# Fitting a Helical Minibinder to Adenosylcobinamide Amidohydrolase

The binder covered a patch of strands, loops and helix on adenosylcobinamide amidohydrolase from Sulfolobaceae. Aromatic and aliphatic side chains lay there among glutamates and exposed backbone groups.

Target sequence: MIKKVLRYSLDKQYITLSSTLYPEGISYVDNIVLVIVDKNYCNTNPWTDIMQYVNENSVAFMTASEKFIFEKYDGKIKIFLSAGIGESGEDAGCTINIGVFLDFSLNINGLVDLVRTVTEAKCGALRDLSLPYTGTASDAVAVGSLAGNEYFSGPSTELGKRIAKIVREKIKELLT

Starting 64-residue binder: SSSSDGGELTPEEVEILKEIAKIVRRAILKVRASPDWDSPAAQRDLRRLRARKLALYARLAKYV

This is the structural model for those sequences.
Amino acid sequence: MIKKVLRYSLDKQYITLSSTLYPEGISYVDNIVLVIVDKNYCNTNPWTDIMQYVNENSVAFMTASEKFIFEKYDGKIKIFLSAGIGESGEDAGCTINIGVFLDFSLNINGLVDLVRTVTEAKCGALRDLSLPYTGTASDAVAVGSLAGNEYFSGPSTELGKRIAKIVREKIKELLT
Amino acid sequence: SSSSDGGELTPEEVEILKEIAKIVRRAILKVRASPDWDSPAAQRDLRRLRARKLALYARLAKYV
């Protein structure tokens, strides 16, 4: 059962790579749709539920967790996180969803590098909490930027270090 | 549409391609949500739509 639907405007359009239910792969995105479901949610075709709430420029995240944030940093960095863990790590509420949208001009390789940066930060957060896994089966990521030429955004770059720090600390905050 | 490397897209051309990309993205969602999404016919439709989407974004990615 769907408990709640929240919408966040990004105020700009971003070229985005995502592993979400919607969109898939590469697309323009200008808003986030968060679909909050109960712990007993069971739908073998969740695209039917997503379909009701998205427009053509939405990215959709689905979670049973009530722990989420959408925060803006320096006017240039927009970060969405939802995070929840179950007692055994197998509950339907065990998911970590990450959306990072940057007013920086990355090329497609830079976006792929940003996926790496964000994923490493997530894994680091879980390790900091002494959890025995690096993610959950239903984790999703979306990363977006303005179009441009910047090839790298990995954790050794100034941008990547900043993003990794925010993501790592905020995931721990949400989980504790 | 114009050649991807022979010249710049005009703002009007960019908007037309963005509208087509919206339609293709919605079509992918409709096929994936259908109960027969995993049939051979639906999978062929998805492959065609996904290829078209990739071609559109190869041209659009520098215009955000």

The binder's first helix set L29 against target Y22, W47 and M51, while its R25 hydrogen-bonded to target Y22, S27 and N57. The second helix placed R50 beside target E24, and Y57 on the target's strands. All structures and binding effects came from computation, not measurement. Each design was compared with the best so far, called the template.

## Design 1: K18R and R32H

The K18R/R32H variant was dropped, being predicted to bind far worse. In the template's first helix, K18 hydrogen-bonded to target Q13 and rested on target Y28, while R32 lay against target W47. The variant could not be placed reliably, so neither its contacts nor the responsible substitution could be identified.

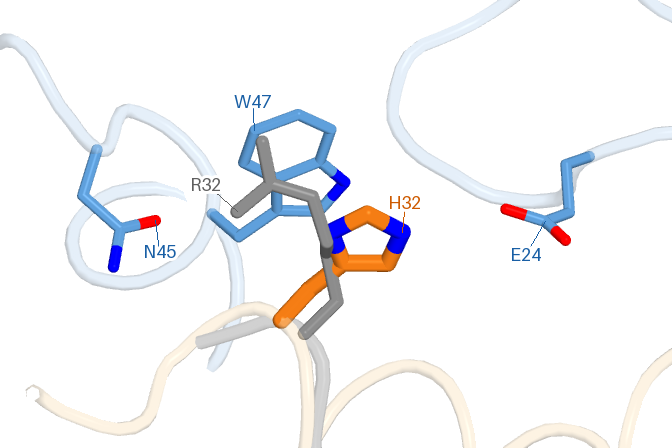
R32H, with the old side chain gray, the new one orange, and target E24, N45 and W47 blue. These views use one predicted model apiece and draw its polar contacts as dashes; the discussion ignores those that don't recur across predictions.

## Design 2: R50K and A61K

The R50K/A61K mutant was classified by prediction as strongly affinity-reducing. On the binder's second helix, R50 had formed a salt bridge with target E24, and A61 had grazed target I15, I108 and A147. No dependable binding geometry emerged. Lysine preserved the charge at position 50 but may have crowded the nonpolar surroundings of position 61.

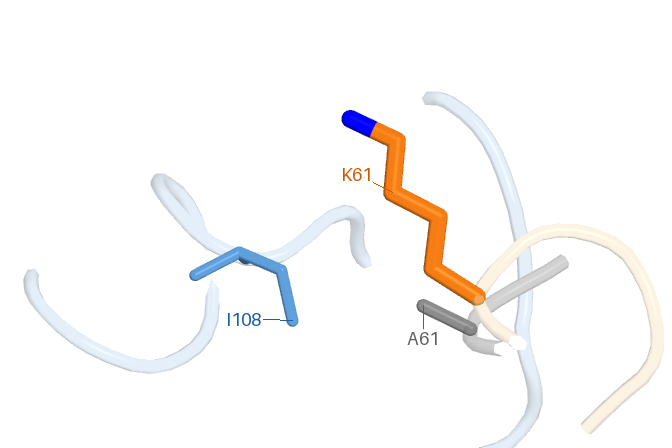
A61K near target I108, superimposed on the template's pose.

## Design 3: Y57F

Once Y57F was introduced, the modelled interaction strengthened, and this design became the template. The ring, on the second helix, still covered target I15, I26, S27 and Y28. Removing its hydroxyl cost a hydrogen bond to the target Y28 backbone, and binder K53 lost its bond to target S27. Burying a hydroxyl means stripping away its water, a cost that these bonds perhaps had not repaid.

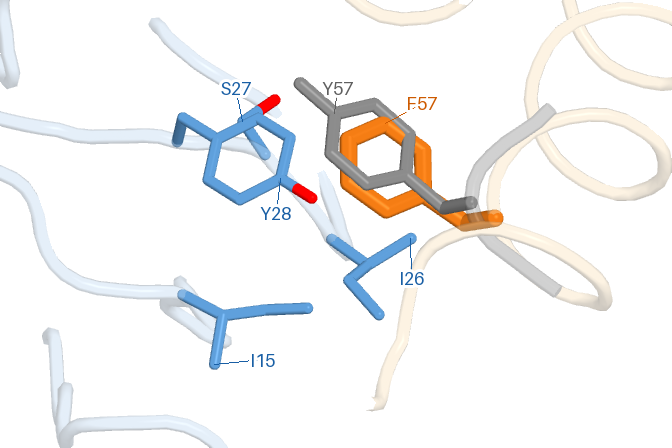
Y57F beside target I15, I26, S27 and Y28.

## Design 4: I28H

With I28H included, the binder was expected to fall far short of the template. I28, on the first helix, had only brushed target E24. Histidine pressed against target Y22, E24 and M51 and bonded to the E24 backbone. However, the binder shifted, and its R25 lost hydrogen bonds to target Y22 and the Y28 backbone. The local gains apparently came at the expense of the wider fit.

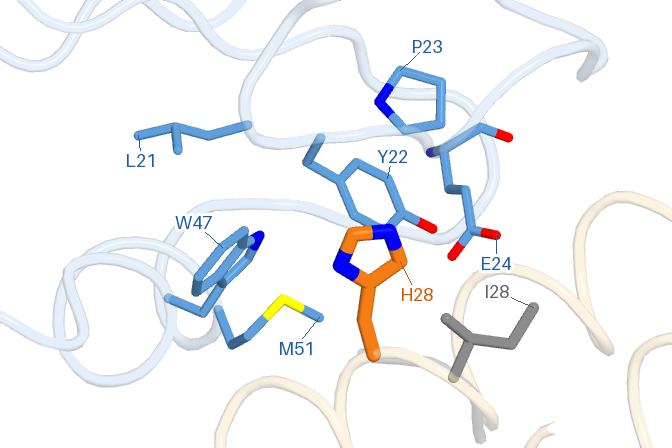
I28H among target Y22, E24, W47 and M51.

## Design 5: F57A and K62F

For F57A with K62F, predicted binding was sharply down. Alanine kept only a glancing contact with target I26. In the binder's terminal loop, K62 had skimmed target A147, whereas F62 found no lasting partner. Loss of the ring at position 57 was the likelier cause, although the substitutions were not separated.

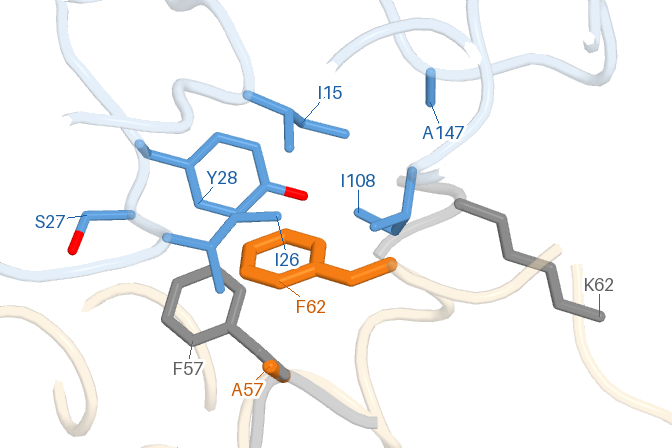
F57A and K62F with target I15, I26, Y28 and A147.

## Design 6: V64M

Between V64M and the template, the computed advantage went to the template. The binder's terminal valine had contacted target Q13, L146 and A147; methionine gave up Q13. Backbone hydrogen bonds from binder L60 and Y63 to target Y28 also disappeared, suggesting that the longer side chain unsettled this end of the binder.

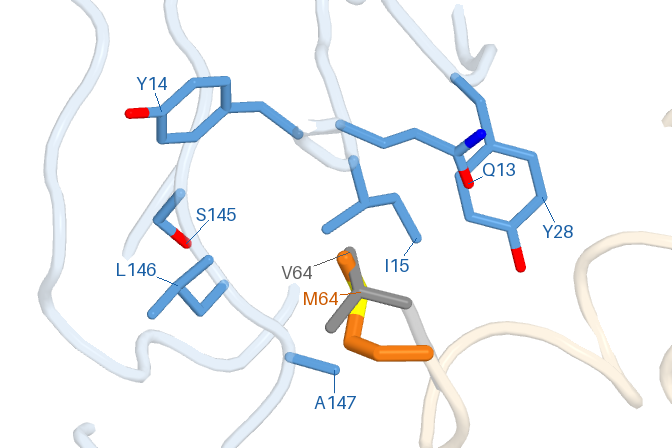
V64M near target Q13, Y28, L146 and A147.

## Design 7: F57Y and K62R

The F57Y/K62R variant was predicted to bind worse and was set aside. Tyrosine restored the hydrogen bond to the target Y28 backbone, and binder K53 again bonded to target S27. Binder R62, like lysine, hardly reached target A147. The result agreed with a preference for phenylalanine at position 57, though arginine may have contributed.

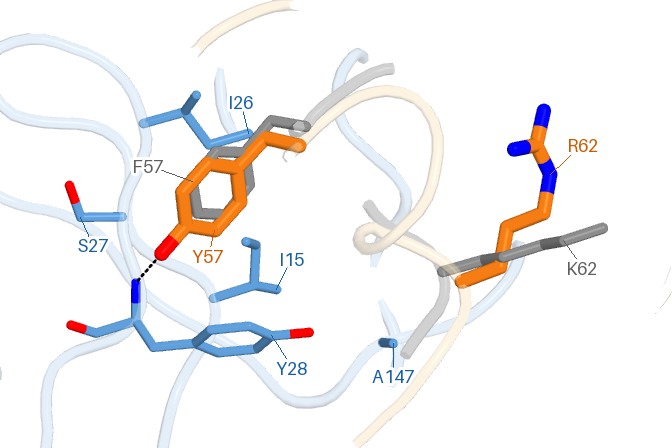
F57Y and K62R with target I26, S27, Y28 and A147.

## Design 8: R50N and K62V

Prediction classed the R50N/K62V mutant as affinity-reducing. The short, neutral asparagine lost the salt bridge to target E24, which paired with binder R32 instead. Binder V62 settled against target I15, but binder L60 and Y63 lost their backbone bonds to target Y28. Either disturbance could have outweighed the new contacts.

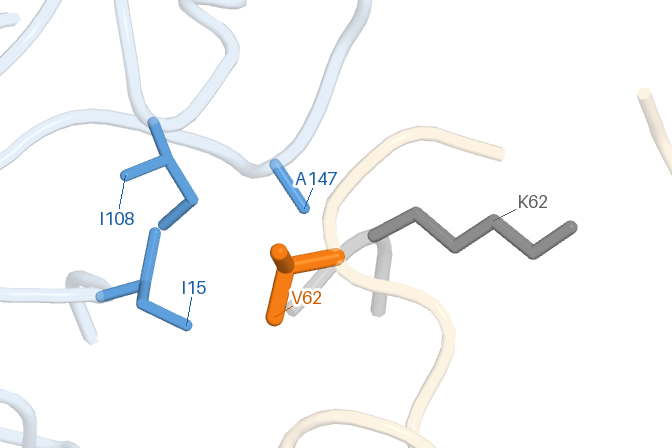
K62V near target I15, I108 and A147.

## Design 9: I28N and W37M

After I28N and W37M were introduced, the modelled interaction weakened greatly. Binder I28 had made only slight contact with target E24, as had the binder's loop residue W37 with target N45. These contacts did not explain the loss, and the variant had no reliable placement. Either original residue may have supported the binder's own fold.

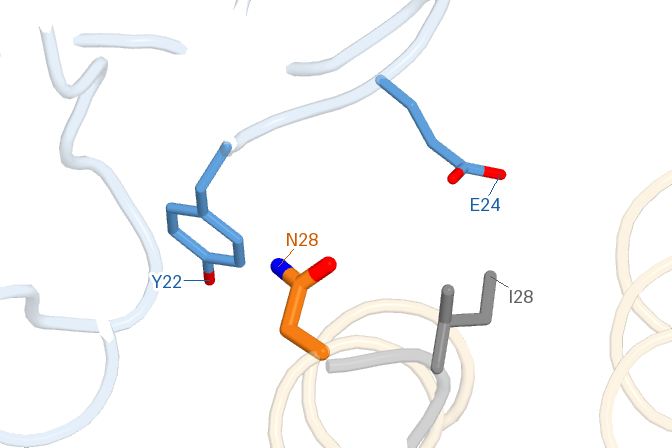
I28N near target Y22 and E24, overlaid on the template's pose.

## Design 10: R25M and R32K

Carrying R25M and R32K, the binder was expected to outbind the template, and both first-helix substitutions were kept. Methionine surrendered the hydrogen bonds of R25 to target Y22, S27 and N57 and to the target Y28 and E56 backbones, and simply rested on S27. Binder K32 stayed against target W47, gaining a salt bridge to target E24 and a backbone bond to target N45, which binder A33 lost. The new charge pair may have helped, as may the lower cost of burying methionine; neither was tested alone.

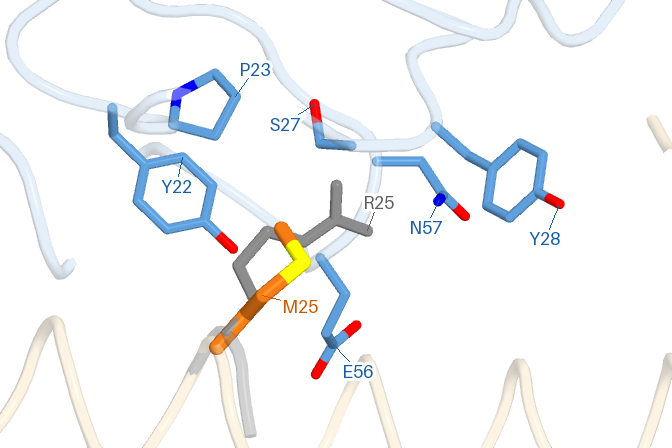
R25M among target Y22, S27, Y28, E56 and N57.

## Design 11: I28K

The call for I28K was a steep fall in predicted binding. Binder I28 lay at the fringe of target E24, yet lysine, despite its complementary charge, gave no trustworthy complex. Together with the histidine and asparagine variants, this suggested that position 28 needed a nonpolar side chain, perhaps to brace the binder's helices.

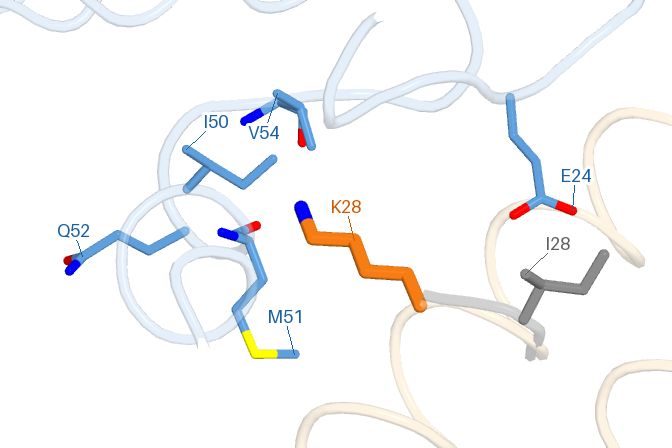
I28K on the template's pose, with target E24, M51 and V54.

## Design 12: A27E and K53H

Against A27E with K53H, the template held the predicted advantage. Neither residue at first-helix position 27 engaged the target steadily. On the second helix, K53 had hydrogen-bonded to the backbones of target E24 and I26, whereas the shorter histidine reached only I26. Binder R26 also lost a salt bridge to target E56. Reduced reach offered one explanation, but the added negative charge could not be excluded.

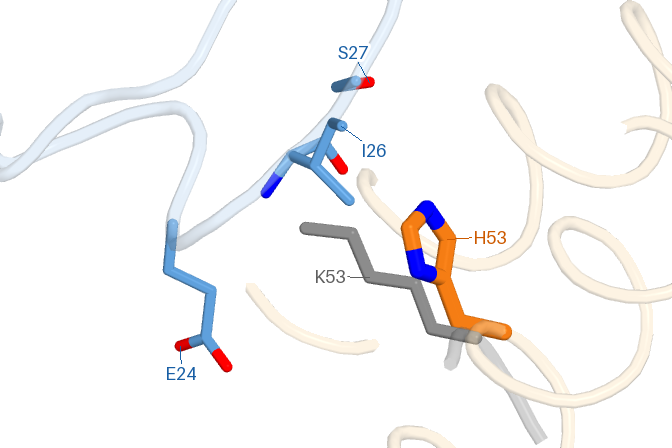
K53H beside target E24, I26 and S27.

## Design 13: K32Q and L60E

The K32Q/L60E variant was discarded, with far worse computed binding. Glutamine remained on target W47 but lost the salt bridge to target E24 and the backbone bond to target N45. On the second helix, E60 hydrogen-bonded to target Y28 without reproducing leucine's packing against it. Both the missing charge pair and the carboxylate beside an aromatic ring were plausible penalties.

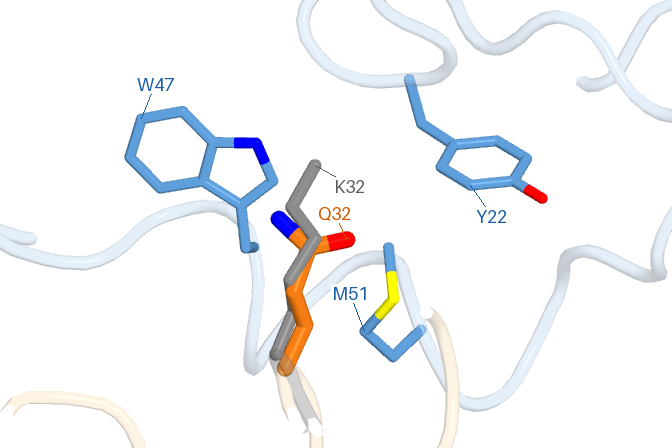
K32Q with target Y22, W47 and M51, the template superimposed on the variant's pose.

## Design 14: K18R and A21R

The K18R/A21R mutant was predicted to be affinity-enhancing and became the template. On the first helix, position 18 let go of target Q13 and Y28. One turn along, where alanine had lacked any stable contact, R21 hydrogen-bonded to target S27 and N57. It also lay against target Y28 and E56 and bonded to their backbones. It thus rebuilt much of the network once held by binder R25, a likely source of the gain, although A21R was not isolated.

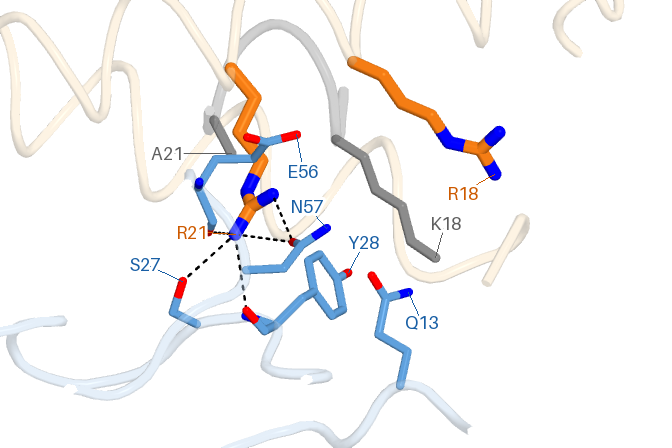
A21R and K18R with target Q13, S27, Y28, E56 and N57.

## Design 15: R26A and S34V

With R26A and S34V in place, the computed interaction weakened severely, leaving no credible binding geometry. First-helix R26 had hydrogen-bonded to the backbones of target M51 and V54, which an alanine side chain cannot do. The binder's loop residue S34 had merely grazed target N45. Losing arginine was the readier explanation, but valine might also have strained the loop.

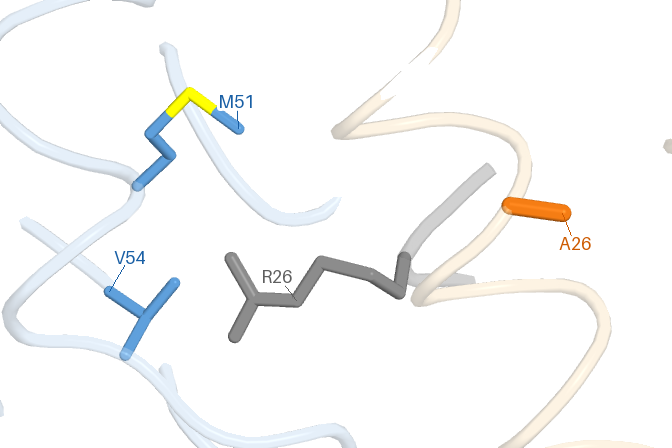
R26A near target M51 and V54, overlaid on the template's pose.

## Design 16: I28K

With I28K included, this time in the updated template, the binder was again expected to underperform by a wide margin. Binder I28 still only skimmed target E24, and the lysine variant again could not be positioned reliably. The arginines at binder positions 18 and 21 had evidently not relieved this sensitivity.

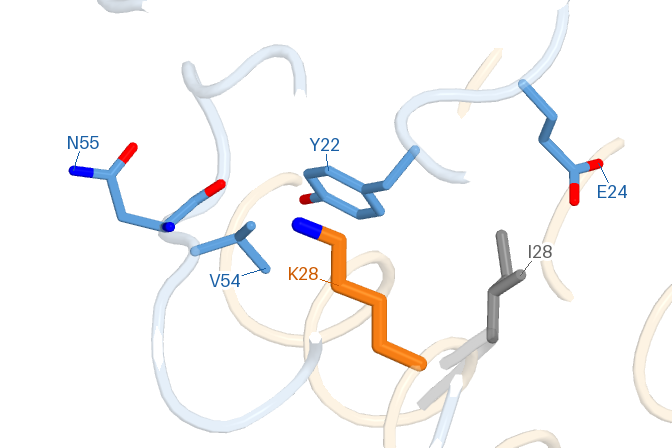
I28K on the template's pose, with target Y22, E24, V54 and N55.

## What the target favored

Design 14 was the best overall, with far better predicted binding than the start and a confidently modelled interface. It carried K18R, A21R, R25M, R32K and Y57F.

Final sequence: SSSSDGGELTPEEVEILREIRKIVMRAILKVKASPDWDSPAAQRDLRRLRARKLALFARLAKYV

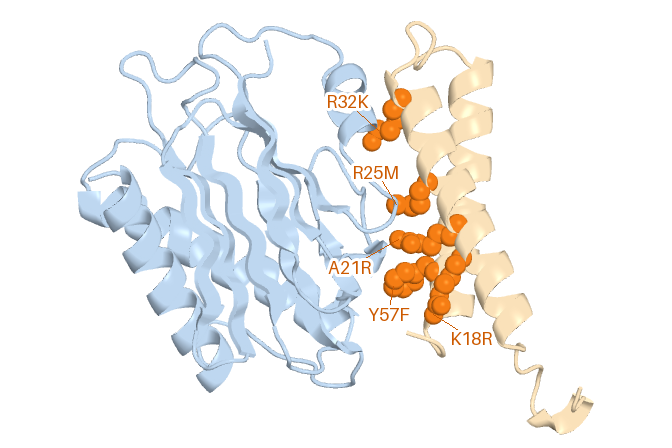
The final complex, with the target pale blue, the binder pale orange, and side chains differing from the start as orange spheres.

The predictions favored nonpolar side chains over the target's hydrophobic patches: binder F57 on target I15, I26 and Y28, binder M25 on target Y22, binder L29 on target Y22, W47 and M51, and binder A33 on target W47. Around these, they favored long, basic side chains. Binder R21 reached target S27 and N57, binder K32 and R50 paired with target E24, and binder R26 and K53 bonded to the target's backbone. Most of these preferences rested on paired substitutions or on contacts alone.

Single substitutions argued against a hydroxyl on the ring at binder position 57, methionine in place of V64, and polar or charged replacements for I28. Additional hydrogen bonds did not guarantee better predicted binding, and slight contact with the target did not make a residue safe to replace.